# Shaping a nanobody against a bacterial DUF86 protein

Target, a bacterial DUF86 domain-containing protein (possibly a single domain of it): MSISERYRQILERIDQESDHLYEILPESTNKALRLVDIATEELQDLVDSVGEIPQFQLEAKLSPVLLDAHGYLDRARVMLEKDGHQRAVDIIWELEQGIYRLLNDL

Starting nanobody: QVQLQESGGGSVQAGGSLTLSCAASGYTLGKYVIGWFRQAPGKENEGVAAIALSDGTTTYADSVKGRFTISRDNAKDTVYLRMNSLKPEDTAIYYCASSRRLSLSADTYLYWGQGTQVTVSS

The site lay mostly on the target's helices and was rich in acids: D15, D19, D37, E41, D45 and D48. Among them sat polar S18, N30, T40 and Q44, aromatic Y22, aliphatic L33 and I38, and basic R34, while L25, P26 and E27 belonged to a loop.

All structures here were modeled, so every effect on binding should be read as a prediction. Residues are numbered sequentially along each chain, not by an antibody scheme. Each trial was compared with the parent sequence, the best design up to that point. The first parent, the starting nanobody, had no reliable pose on the target.

## Trial 1: R100Y

R100Y, in the nanobody's CDR3 loop, scored below the parent sequence. The replacement traded a flexible, positively charged side chain for a neutral aromatic ring. Losing that charge may have been unfavorable against an acidic surface, but neither design docked convincingly enough to tell.

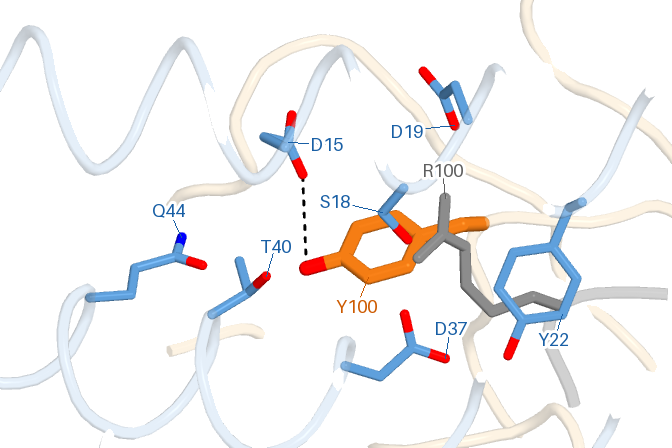
R100Y near target D15, D19, Y22 and D37, with the old side chain in gray, the new one in orange and target residues in blue. Dashes in these pictures mark polar contacts in a single prediction; a bond that most other predictions lack is treated as absent in the text.

## Trial 2: Y32D and R101K

Combining Y32D in CDR1 with R101K in CDR3 gave a score below the parent's. The first replacement swapped a ring for an acid, and the second kept a positive charge but offered fewer hydrogen-bond donors. The pose remained uncertain, and their effects could not be separated.

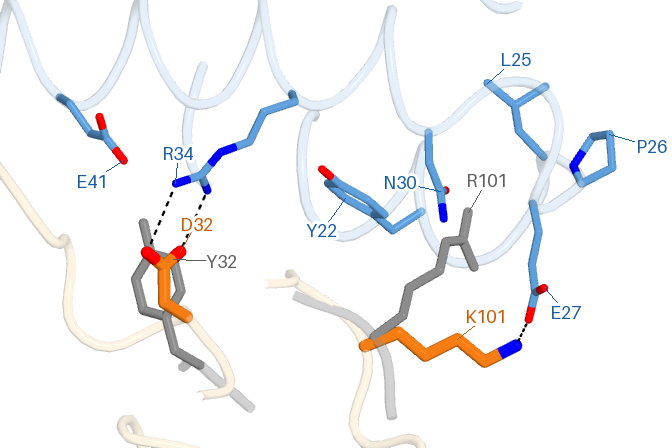
Y32D and R101K with target Y22, E27, N30, R34 and E41.

## Trial 3: R101N

R101N scored below the parent sequence. Asparagine can form hydrogen bonds, but it lacks arginine's reach and charge. With no dependable pose on either side, contacts could not explain the drop.

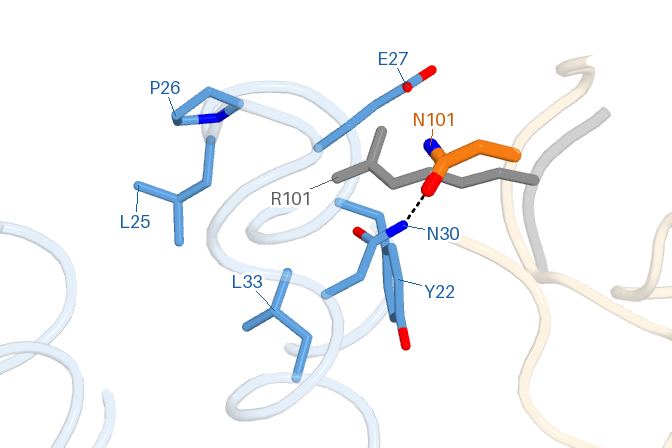
R101N with target Y22, E27, N30 and L33.

## Trial 4: S103R

With S103R in CDR3, the nanobody scored far above its parent. It now took up a well-defined pose, with the new arginine resting against target Y22. A long side chain can lie along an aromatic ring where serine would fall short, and the added positive charge plausibly suited the acidic site. S103R was carried forward.

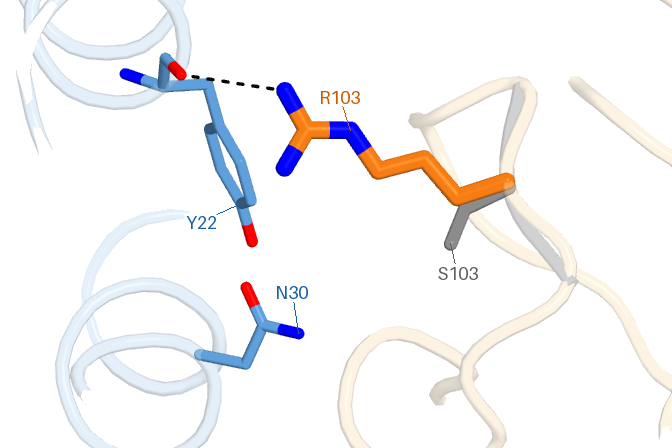
S103R with target Y22 and N30, the two binders superimposed.

## Trial 5: D107E

D107E, also in CDR3, scored below the parent sequence. The aspartate had nestled against target N30 and K31. The longer glutamate lost target K31 but still met N30, and formed hydrogen bonds to N30 and, through a backbone contact, R34.

Elsewhere, nanobody Y111 gained a hydrogen bond to target E41, while the nanobody's own K31 lost its packing on target D15 and its salt bridge with D19. Those losses may have outweighed the new bonds.

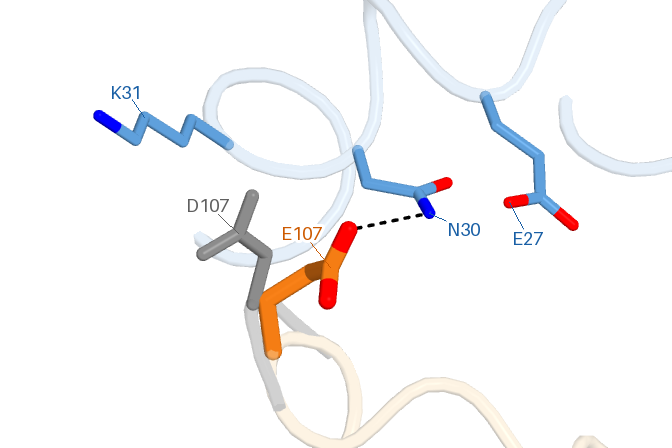
D107E with target E27, N30 and K31.

## Trial 6: D107R

D107R fell far below the parent in score. The aspartate's contacts with target N30 and K31 gave way to an uncertain pose. Although the site was acidic overall, this position faced a lysine, so a long, positive side chain probably fitted poorly in both size and charge.

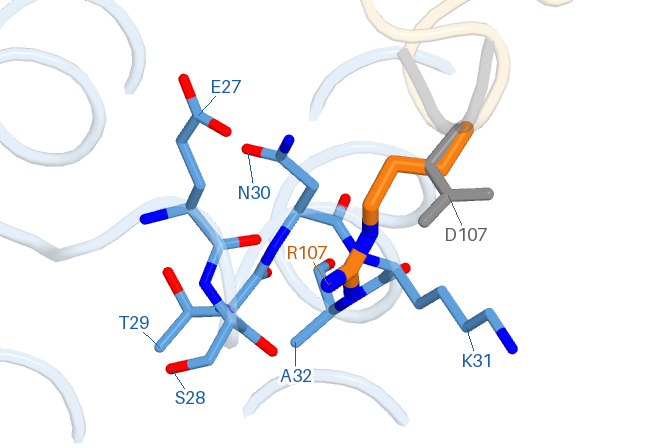
D107R with target E27, N30 and K31, the two binders superimposed.

## Trial 7: T108N

The CDR3 replacement T108N scored below the parent sequence. Threonine had leaned on target N30, whereas asparagine hydrogen-bonded to both Y22 and N30. Nanobody R103 also gained a hydrogen bond to target N30. Buried polar groups must give up their bonds to water, so the new bonds may not have repaid the lost packing.

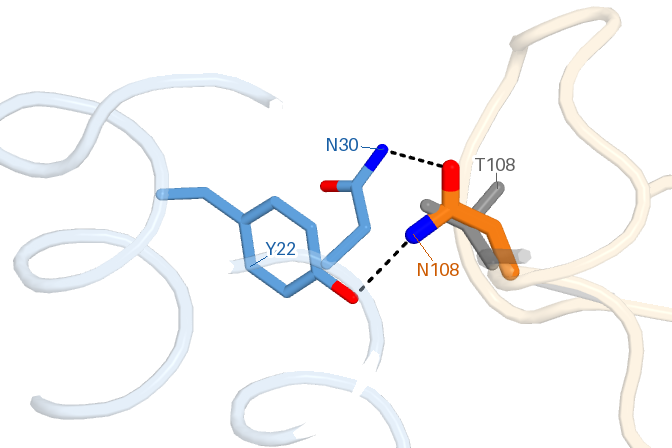
T108N with target Y22 and N30.

## Trial 8: S105K

S105K put the score far below the parent's. This CDR3 serine had only grazed target E27 and N30, and the lysine just brushed E27 without forming a salt bridge. So small a change in contacts did not explain so large a drop, though the position may tolerate bulk poorly.

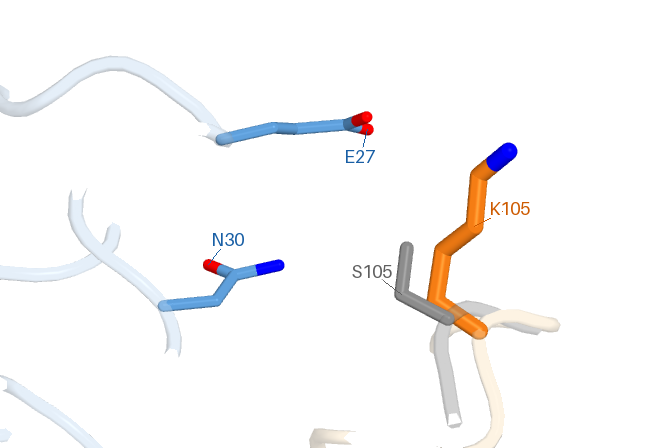
S105K with target E27 and N30.

## Trial 9: D107P

D107P scored far below the parent sequence. Where aspartate had sat against target N30 and K31, proline left no trustworthy pose. It removed the negative charge and restricted the backbone, and either could have disturbed CDR3. Together with the glutamate and arginine results, this suggested a preference for a short acid here.

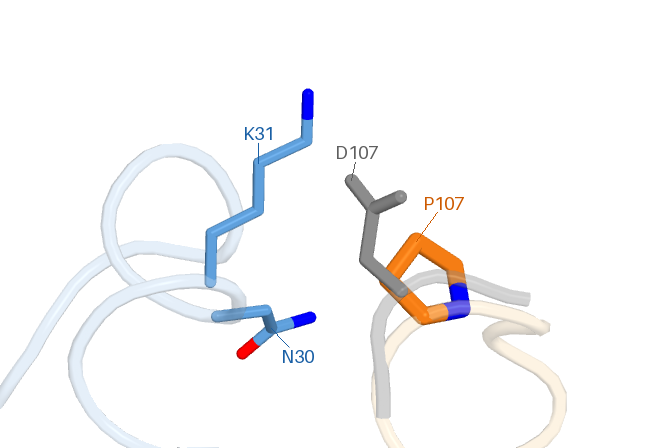
D107P with target N30 and K31.

## Trial 10: R101L and Y109K

The CDR3 pair R101L and Y109K scored far below the parent, and the nanobody no longer docked reliably. R101 had formed salt bridges with target D19 and D37, hydrogen-bonded to S18 and lain against Y22. Nanobody Y109 had only skimmed target R34.

Leucine could supply none of the arginine's polar bonds, making it the likelier cause. However, Y109K also put a positive charge near target R34, and neither replacement was tested alone.

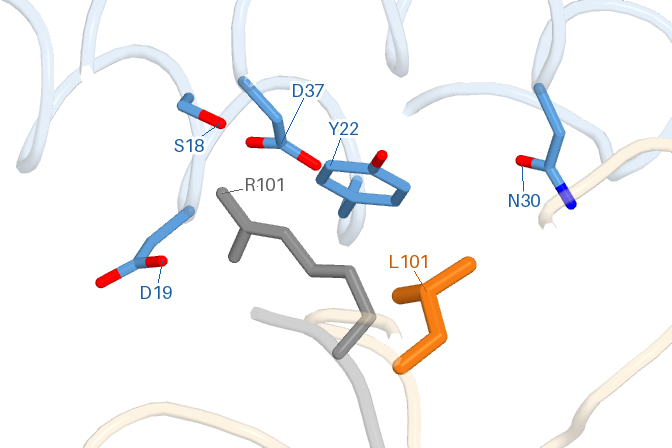
R101L with target S18, D19, Y22 and D37.

## Trial 11: R100Y and T108E

Together, R100Y and T108E scored far below the parent sequence and left the pose undefined. R100 had formed salt bridges with target D15 and E41 while fitting against D37, T40 and E41. Tyrosine could not reproduce that charge pairing, and glutamate put an acid where nanobody T108 had met target N30. Either could have hurt, although R100Y had also fared poorly alone in trial 1.

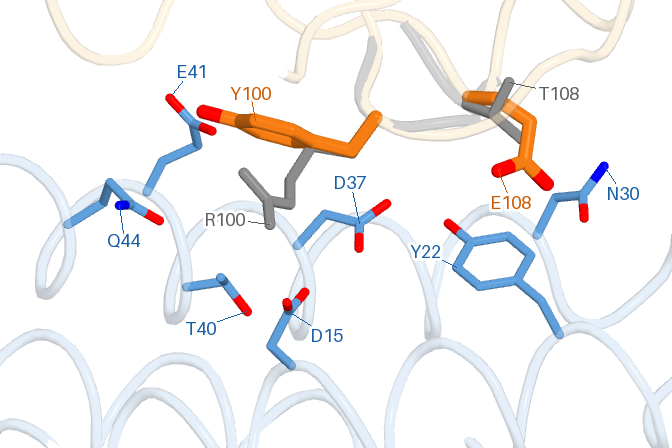
R100Y and T108E with target D15, N30, D37 and E41, the two binders superimposed.

## Trial 12: T28N and T108I

T28N in CDR1, paired with T108I, scored above the parent sequence. Position 28 stayed peripheral, going from faint contact with target Q44 and D48 to Q44 alone. Isoleucine kept threonine's contact with target N30 and added Y22, plausibly because its larger nonpolar surface suited the ring.

Nanobody Q1 gained hydrogen bonds to target D45 and the E41 backbone, and nanobody R101 settled against target D19. Nanobody K31 lost its contacts with target D15 and D19, including both salt bridges. The gain could not be assigned to either replacement alone, and both were carried forward.

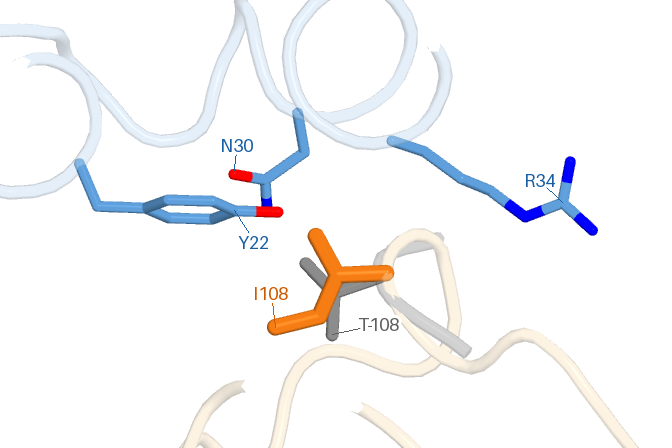
T108I with target Y22, N30 and R34.

## Trial 13: I108S

I108S scored far below its parent. Isoleucine's fit against target Y22 and N30 shrank to glancing contacts with E27 and N30, and the nanobody shifted. Its Y27 and N28 gained hydrogen bonds to target D15, and its K31 a salt bridge with D19, but its Q1 and Y32 lost their bonds to target E41, and Q1 also let go of D45. This single replacement suggested that nonpolar bulk at 108 helped hold the pose.

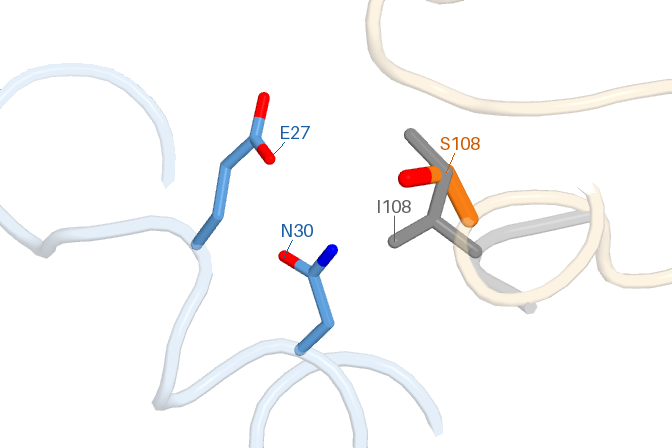
I108S with target E27 and N30, the two binders superimposed.

## Trial 14: R103L and I108W

With R103L and I108W, the score dropped far below the parent's. In the parent, R103 lightly touched target Y22 and I108 packed against Y22 and N30, but the variant had no credible pose. Losing the charge at 103, crowding 108 with tryptophan, or both could have been responsible.

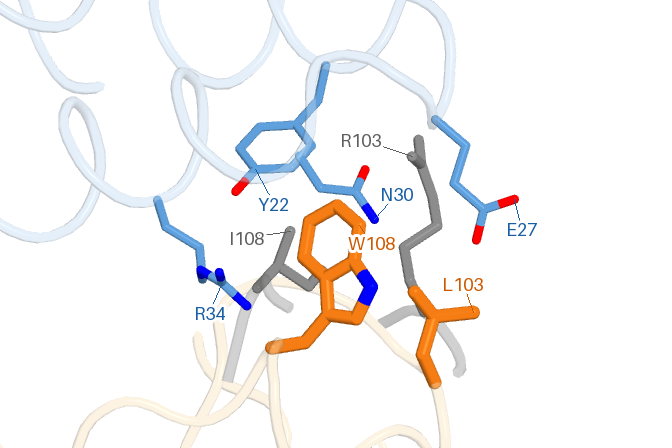
R103L and I108W with target Y22, E27, N30 and R34.

## Trial 15: Y27A and S105G

Y27A in CDR1, combined with S105G, scored about level with the parent sequence. Alanine gave up the tyrosine's hydrogen bond to target D48, and glycine kept a slight contact with target N30 but not E27. Nanobody D107 exchanged a hydrogen bond to target N30 for packing on target K31, and nanobody L110 left target R34. Neither replaced side chain appeared essential, unless their effects canceled. The parent was retained.

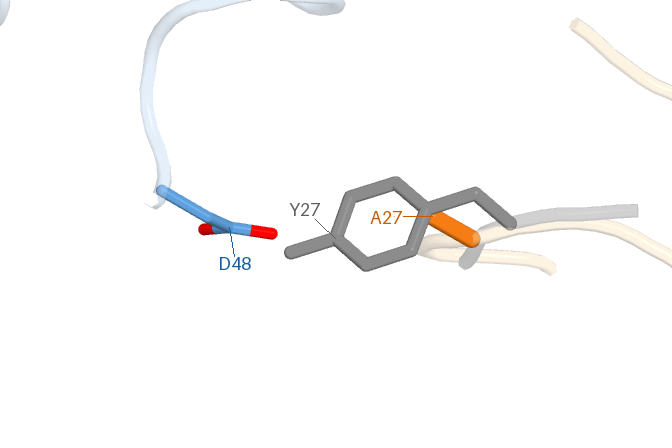
Y27A with target D48.

## Trial 16: R103K

R103K scored roughly the same as the parent. Lysine brushed target Y22 as arginine had, while nanobody R101 stopped packing against target D19. A long, positive side chain of either kind seemed sufficient at this stage, and the arginine stayed.

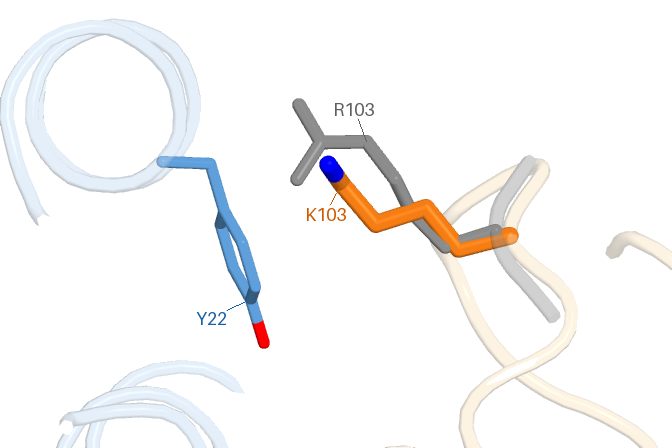
R103K with target Y22.

## Trial 17: N28G and K31R

Two CDR1 replacements, N28G and K31R, lifted the score above the parent's. Glycine gave up a marginal contact with target Q44. Nanobody K31 had no stable partner in the parent, but arginine lay against target Q44 and formed a salt bridge with D48. Nanobody R100 also gained packing on target E41, while nanobody Q1 lost its hydrogen bond to target D45.

Arginine's broad charged tip offered a plausible explanation, though glycine may also have helped the loop adjust. Both were carried forward.

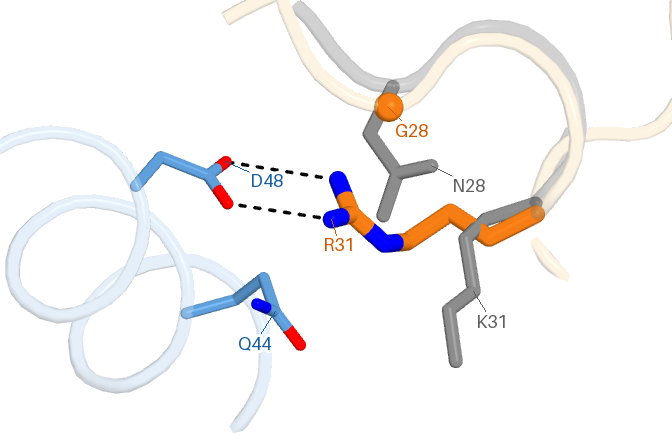
N28G and K31R with target Q44 and D48.

## Trial 18: L102G

L102G in CDR3 scored above the parent sequence. Neither residue made lasting contact with the target, but the neighbors changed. Nanobody R101 gained a hydrogen bond to the backbone of target D15, and nanobody R103 gained bonds to the backbone of target L25 and P26. Target D37 lost both its salt bridge with nanobody R101 and its contact with nanobody L110. Glycine's flexibility probably let the flanking arginines settle differently, and it was kept.

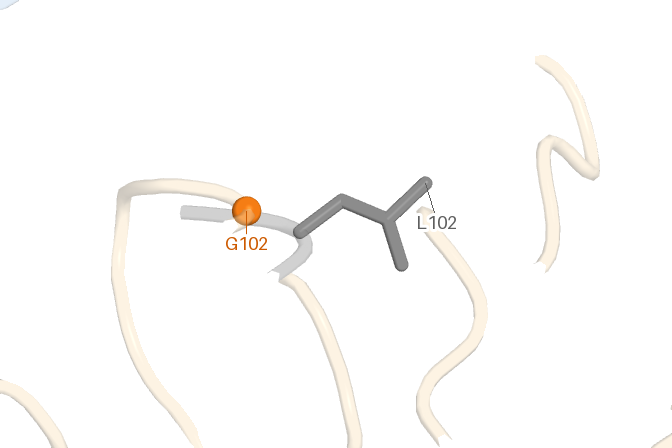
L102G, with no target residue close enough to be drawn.

## What this target wants from a binder

The best design came from trial 18. It carried T28G, K31R, L102G, S103R and T108I relative to the start, scored far above it, and had a confidently predicted interface.

Final nanobody: QVQLQESGGGSVQAGGSLTLSCAASGYGLGRYVIGWFRQAPGKENEGVAAIALSDGTTTYADSVKGRFTISRDNAKDTVYLRMNSLKPEDTAIYYCASSRRGRLSADIYLYWGQGTQVTVSS

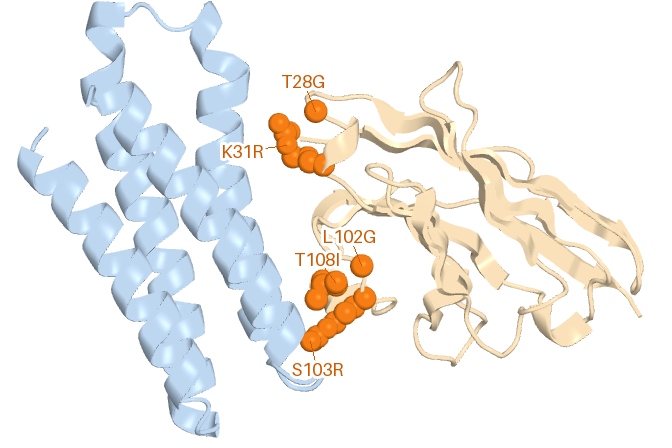
The final complex, with the target in pale blue, the nanobody in pale orange and side chains that differ from the start as orange spheres.

The predictions favored long, positive side chains facing the target's acids and its Y22 region. Nanobody R100 paired with target D15 and E41, and nanobody R31 with target D48. Nanobody R101 bonded to target D15 and S18 and lay against D19 and Y22. Nanobody R103, where lysine had earlier served about as well, bonded to target N30 and the backbone of Y22, L25 and P26. Glycine was favored between these last two arginines.

Around target Y22 and N30, the models preferred a medium-sized nonpolar residue at nanobody position 108, aspartate at 107 and a small residue at 105, where serine finally hydrogen-bonded to target E27. Nanobody Y32, L110 and Y111 surrounded target E41, with both tyrosines hydrogen-bonding to it, while nanobody Y27 seemed more dispensable.

The predictions argued against removing the CDR3 arginines' charges, placing lysine at 105, putting glutamate, arginine or proline at 107, or making 108 small and polar. Extra hydrogen bonds alone did not ensure better predicted binding, and added positive charge was favored only where it suited the local surface.